Side-chain edits in a minibinder against a BrnT family toxin

This site on a bacterial BrnT family toxin posed a mixed chemical problem. Aromatic and aliphatic side chains lay among acidic residues and exposed backbone, so a binder had to cover nonpolar surface without leaving the neighboring polar groups short of partners. All structures and binding outcomes described here were computed, not measured.

Target sequence: MHDENFEWDDGKAAENEAKHGVTFDMAREVFQDSFAIDIDDRSSAYGEDRFLIIGTVDGRLLTVAYTMRGETIRIISARSAAPYERRMYHEENKA

Starting binder, 84 residues: MEEELREALRYYKENLAENGSFEERKKVLERIVELFEELGYEKEAKALKRAFERFERAAKNALRAKMKGRNFYEAAKYYFEKNQ

Here is the predicted structure of the unmutated complex.
């Protein structure tokens, strides 16, 4: 899939949904969460910079891995947030 | 100061959200944090300072910076309206 702001591999999207129960259409919606936390993924060993975004969609807290392809967001994977990511999201947004 | 905060939020939404430079956005967002502090909204200001740091880290990528600025704005608007 490719549009003005987002792209992804449809095969990878299908694999991700089968494995994690999260569609890449849902993952795209994480970027609309005003309280989303975005961090650099320093576990990336070589090549491109990778980022993690943690945010909510339909009451679920998700973690989405992505990279930048020019001005386009390429979604790599999406899953439910891990416990420490959930704590981070709530602590960063505590007001 | 509430009027100044309201005006800063409106200015950002109308003039900077879609078409502002990084530096223009930065100046207004920094001022918004200061206004929350001056009004005594200390917890909100602290959360917004963290959102501002996420915005600053996105300086190298125009789309990410624009999205982080929008996220800051929406959070600040929510906090401001909640305290009315």

The binder met the target through helix 3, helix 4 and the loop between them. Each variant was made from the incumbent, the best design up to that point, and compared with it. Edits are always in the binder, and target residues are identified as such.

1. R64→K was predicted to be harmful. In helix 4, R64 had formed a salt bridge with target D38, hydrogen-bonded to target Y66 and lain against target F51 and M68. The variant could not be placed reliably. Since lysine kept the charge, arginine's flat, hydrogen-bonding guanidinium group probably mattered.

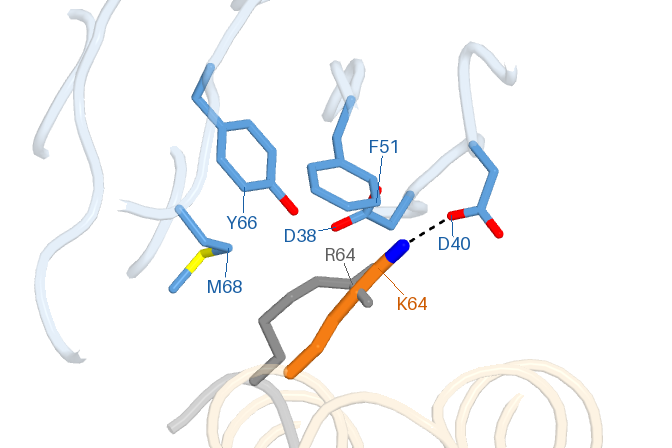
R64→K, with the old side chain in gray, the new one in orange, and target D38, D40, F51, Y66 and M68 in blue. Here and below, any dashes link polar atoms that lie close in one sampled model; the text counts only contacts that most of the models share.

2. K43→I + R50→E + A62→I + Y78→W came out far behind in the prediction, with no dependable binding mode. R50 in helix 3 had paired with target E92 and bonded to nearby backbone, so glutamate may have been repelled. However, K43 had also touched target A95, and Y78 target F35, and no single edit could be blamed.

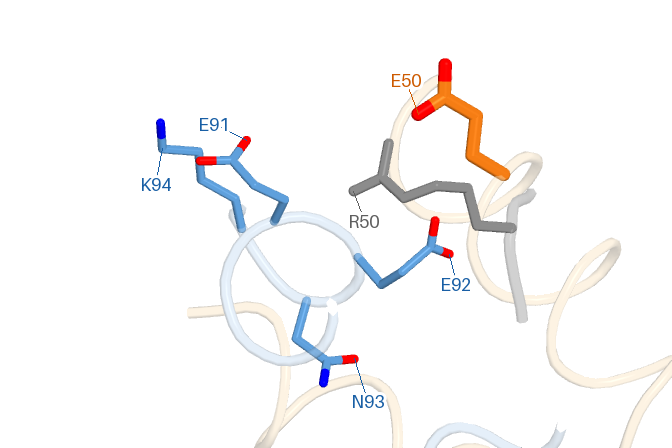
R50→E laid onto the earlier design's pose, beside target E91, E92, N93 and K94.

3. K68→R was computed to be unfavorable. The helix 4 lysine had rested against target D38 in a salt bridge. Arginine preserved the charge, but the modelled complex became uncertain. Its bulkier charged tip may have fitted poorly, although no contacts were available to confirm this.

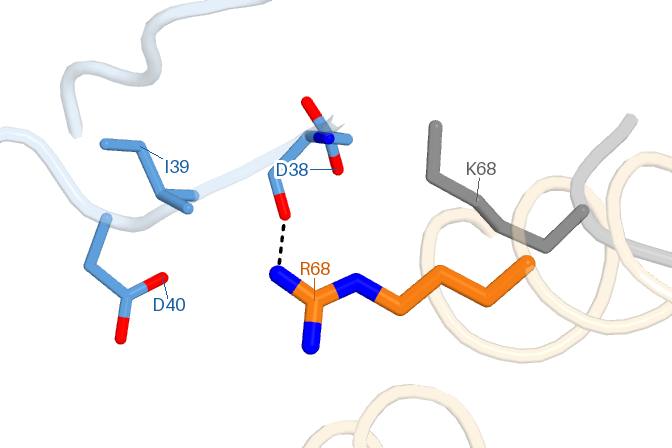
K68→R with target D38, I39 and D40.

4. M67→I was predicted to be very helpful, and the variant became the incumbent. Methionine in helix 4 had packed against target F31 and I73, whereas isoleucine only grazed them, and binder L63 gained contact with target N5. The shorter side chain may have let the helix settle differently, but the contacts did not explain so large a gain.

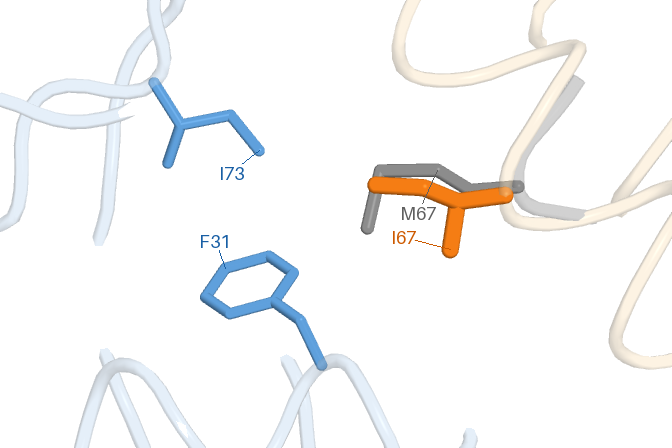
M67→I beside target F31 and I73.

5. With L63→R, the design came out behind in the prediction. Leucine, near the start of helix 4, had touched target N5 and I73. Arginine kept the backbone hydrogen bond to target E71, bonded to target N5 and reached target M68, but lost target I73. That nonpolar contact was perhaps worth more than its replacements.

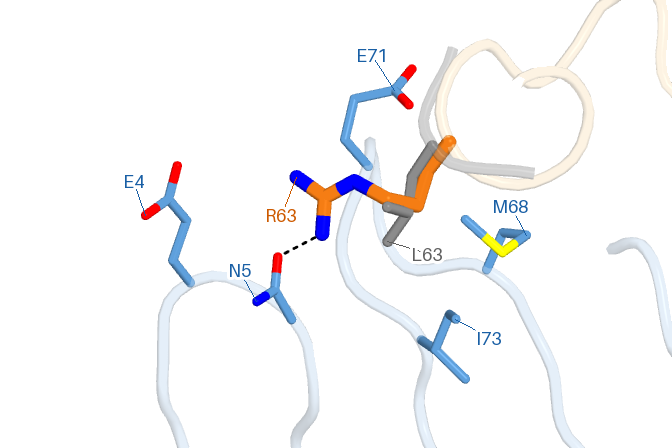
L63→R among target E4, N5, M68, E71 and I73.

6. N71→L was computed to be strongly unfavorable. The helix 4 asparagine had sat against target S34, and no trustworthy pose emerged with leucine. The two side chains are similar in size, which suggested that the amide's polarity or flat shape suited this target loop.

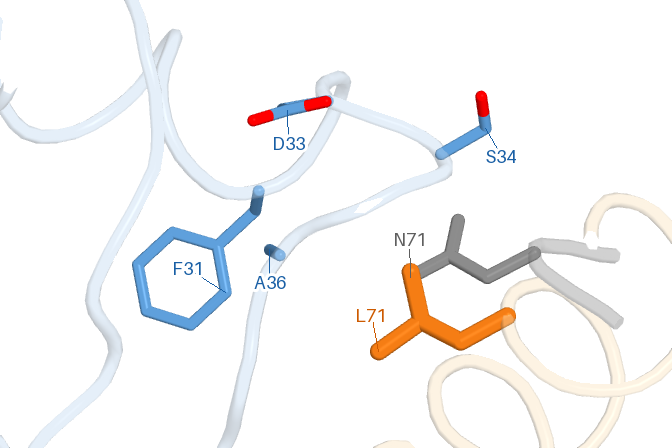
N71→L with target F31, D33, S34 and A36.

7. R64→Y + K68→N + R70→S + A75→M was predicted to be very harmful, and its placement was unresolved. Helix 4 gave up the side chains that had paired with target D38 and bonded to the backbone of target F31, while adding bulk beside target F35. Lost positive charge was a plausible cause, but the edits were not separated.

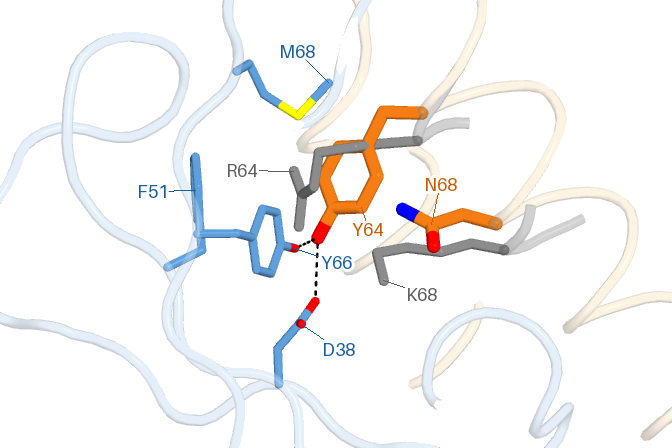
R64→Y + K68→N near target D38, F51, Y66 and M68.

8. The prediction put E18→P + R25→Y + R57→E + N61→F far behind, without a credible complex. Binder E18 and R25 had made no lasting target contact, R57 had skimmed target D38 and D40, and N61 had touched target M68. Repulsion at position 57 or a disturbed binder fold could have contributed.

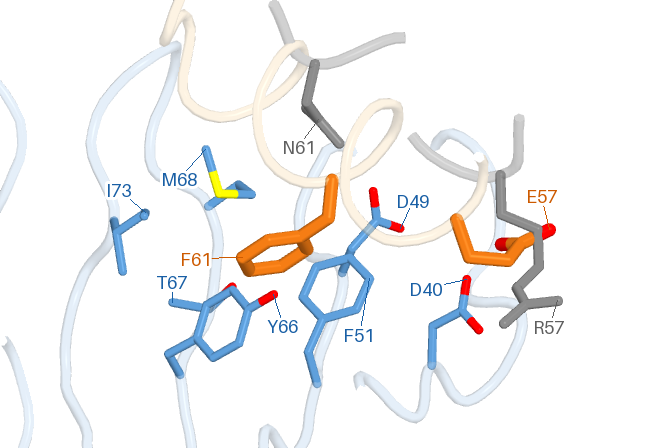
N61→F + R57→E laid onto the earlier design's pose, with target residues including D40, D49, F51 and M68.

9. N61→Y was computed to be favorable and was carried forward. In the loop before helix 4, asparagine had contacted only target M68. Tyrosine extended that packing to target F51 and D49 and hydrogen-bonded to the latter. A ring with a polar tip appeared to suit this nonpolar patch and its acidic rim.

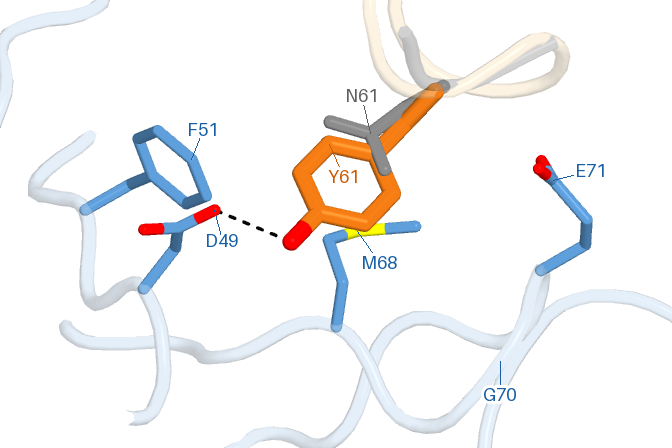
N61→Y with target D49, F51, M68, G70 and E71.

10. N71→E came out far behind in the prediction. Asparagine's contact with target S34 gave way to a complex too uncertain to interpret. Polarity alone was evidently insufficient here, and glutamate's extra length or its charge near an acidic surface may have interfered.

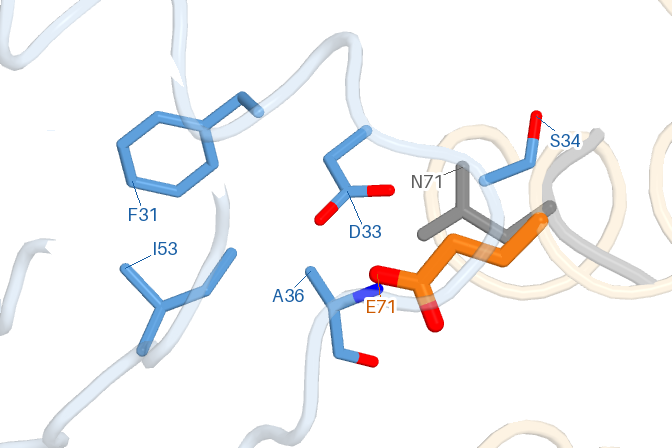
N71→E laid onto the earlier design's pose, near target F31, D33, S34, A36 and I53.

11. R54→G + Y61→E + A62→L + Y79→H was predicted to be very harmful, leaving no reliable pose. It removed the arginine paired with target E92 and put an acid where tyrosine had bonded to target D49. Glycine may also have loosened helix 3. The effects of the other edits, beside target E71 and A95, could not be disentangled.

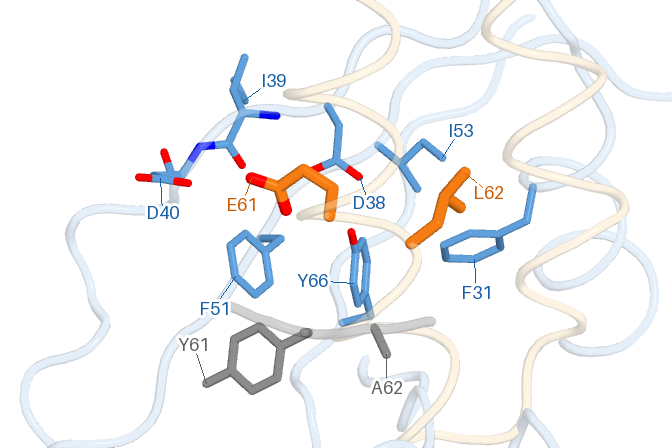
Y61→E + A62→L laid onto the earlier design's pose, with target residues including D38, D40, F51 and Y66.

12. R50→W was computed to be unfavorable. Tryptophan still leaned on target E92 but lost the salt bridge and the hydrogen bonds to the backbone of target E92 and K94. A new bond from binder R57 to the backbone of target D38 apparently did not make up for those polar contacts.

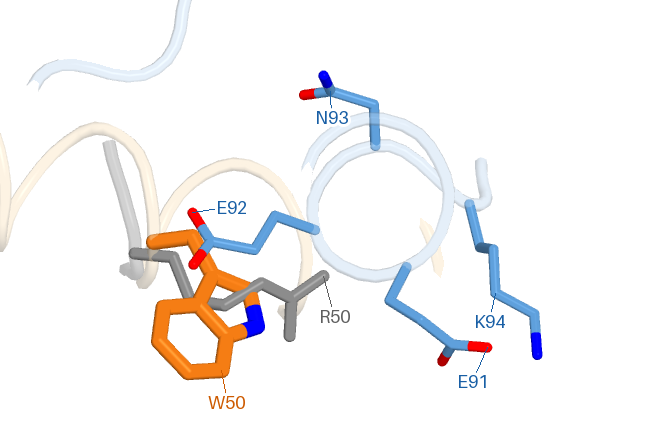
R50→W beside target E91, E92, N93 and K94.

13. Y61→H was predicted to be harmless but no improvement, so tyrosine stayed. Histidine retained the packing against target F51 and M68 while letting go of target D49. This suggested that the ring contributed more than the hydrogen bond.

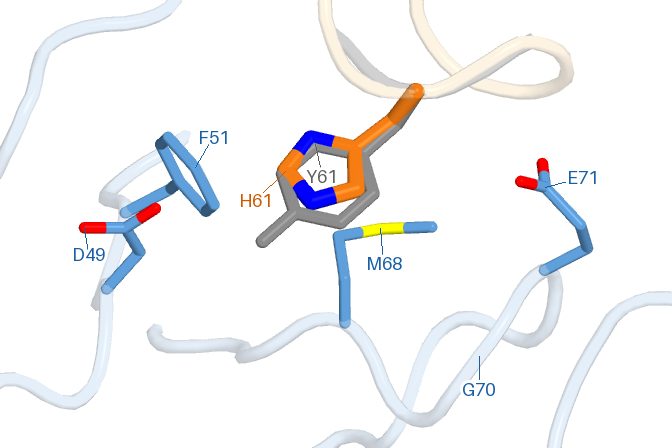
Y61→H with target D49, F51, M68, G70 and E71.

14. R57→E + Y61→D + I67→R + K68→I came out about level in the prediction and was not kept. D61 scarcely reached target F51 and M68, and binder R50 and A62 lost hydrogen bonds. I68 touched target D38 without a salt bridge, but R67 supplied one and also bonded to target Y66. Gains and losses may have cancelled.

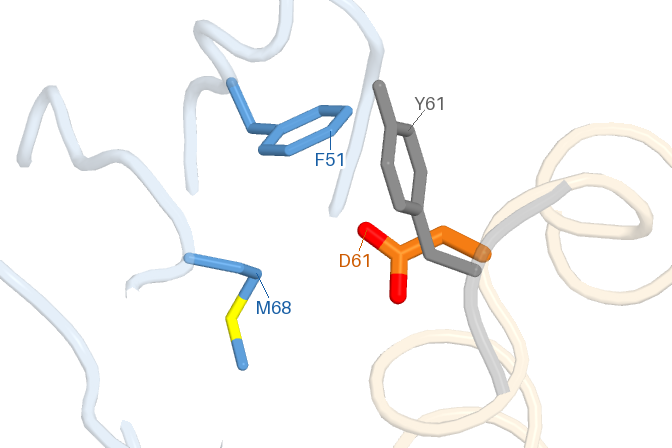
Y61→D near target F51 and M68, with the old binder laid onto the new pose.

15. A47→V came out ahead in the prediction and joined the incumbent. The helix 3 alanine had only brushed target K94 and A95, whereas valine packed against target F35, N93 and A95, probably filling spare room. Elsewhere, binder R57 paired with target D41 and N71 bonded to the backbone of target D33, while binder R50, K68 and E74 gave up some contact.

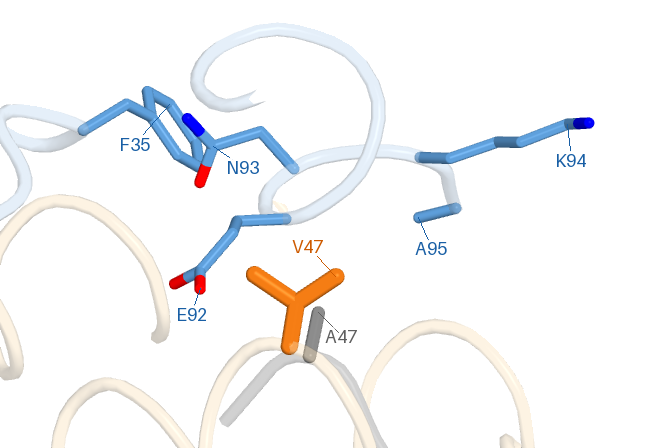
A47→V among target F35, E92, N93, K94 and A95.

16. R54→I + K60→A + R64→M + A75→L was computed to be strongly unfavorable. The replaced basic residues had formed salt bridges with target E92, D49, D38 and D41. M64 packed against target F31, Y66, M68 and I73, and L75 against target S34 and F35, but nonpolar contact seemed a poor exchange for so much charge pairing.

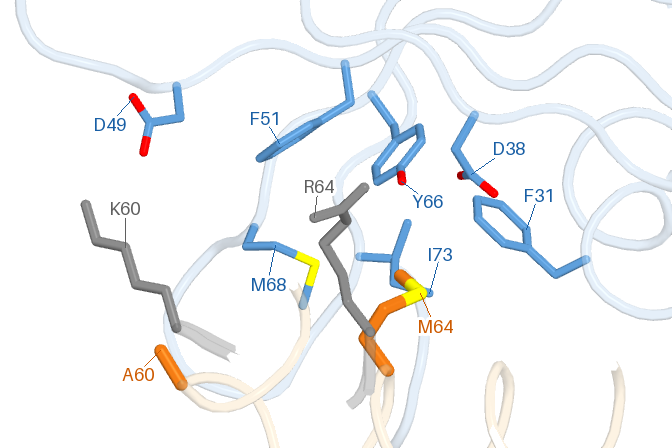
R64→M + K60→A with target F31, D38, D49, F51, Y66, M68 and I73.

17. N71→Y was predicted to be very harmful. Tyrosine spread across target F31, S34, A36 and I53, and the hydrogen bond moved from the backbone of target D33 to that of F31. Meanwhile, binder V47 and Y79 lost target F35. The large ring may have shifted the binder, consistent with a position closely fitted to asparagine.

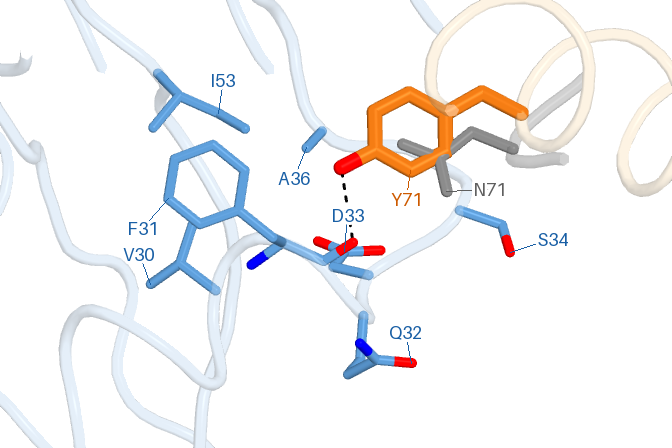
N71→Y with target residues including F31, D33, S34, A36 and I53.

18. S21→T + R54→D + K68→F + A75→I was computed to be favorable, and all four edits were retained. F68 traded a salt bridge for packing against target D38 and I53, and I75 covered target S34 as well as F35. Position 54 left target A36, I37 and E92 to bond with the backbone of target D38, while binder R50 took over at target A36 and I37. T21, in a loop, made no steady contact. No edit could be credited alone.

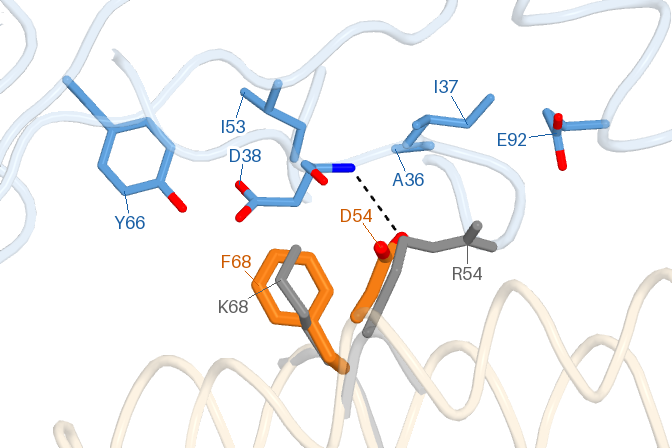
R54→D + K68→F with target A36, I37, D38, I53, Y66 and E92.

19. R57→K + Y61→H + R70→Y + I75→M fell far behind in the prediction. Hydrogen bonds from the arginines to the backbone of target D38 and F31 disappeared, as did position 75's packing against target S34 and F35. H61 moved toward target Y66. Histidine alone had been tolerated earlier, so the other edits or the combination were likelier causes.

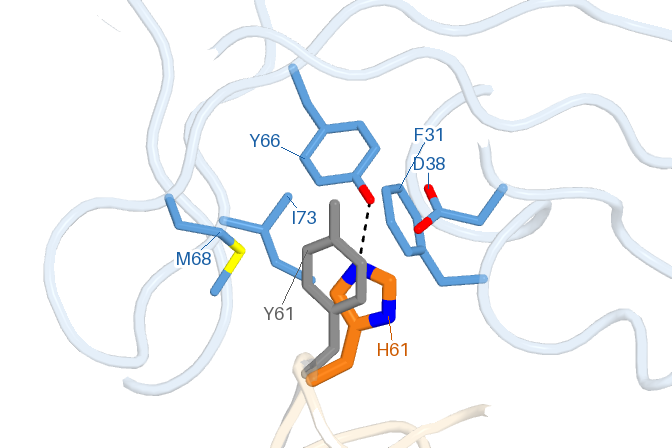
Y61→H near target F31, D38, Y66, M68 and I73, with the old binder laid onto the new pose.

Variant 18 was the best design overall and came out far ahead of the start in the prediction, with a confidently modelled interface. It carried S21→T + A47→V + R54→D + N61→Y + M67→I + K68→F + A75→I.

Final binder sequence: MEEELREALRYYKENLAENGTFEERKKVLERIVELFEELGYEKEAKVLKRAFEDFERAAKYALRAKIFGRNFYEIAKYYFEKNQ

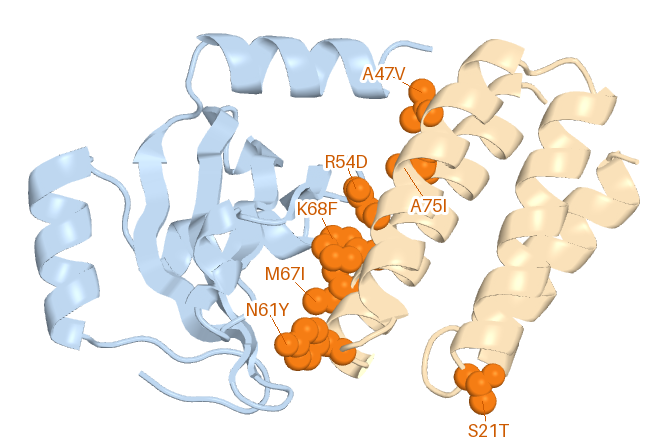
The whole final complex, with the target in pale blue, the binder in pale orange and the side chains that differ from the start as orange spheres.

The predictions favored a binder that combined well-placed polar anchors with nonpolar side chains of suitable size. Arginine was preferred at position 64, where it joined target D38 to the patch around target F51, Y66 and M68, and at position 50, beside target E92 and exposed backbone. Asparagine was strongly preferred at 71, against target S34. For packing, the predictions favored valine at 47, a tyrosine or histidine ring at 61, leucine at 63 and isoleucine over methionine at 67. D54, F68 and I75 were supported only as a group, together with T21, but showed that positions 54 and 68 did not have to stay basic.

The changes to avoid, as computed, were leucine, glutamate or tyrosine at 71, lysine at 64, tryptophan at 50, and arginine at 63 or 68. Removing several basic residues from the interface at once was usually unfavorable too, though not in variants 14 and 18, which kept R50 and R64 and formed new contacts around target D38. Neither conserving a charge nor adding contacts was enough to ensure better predicted binding.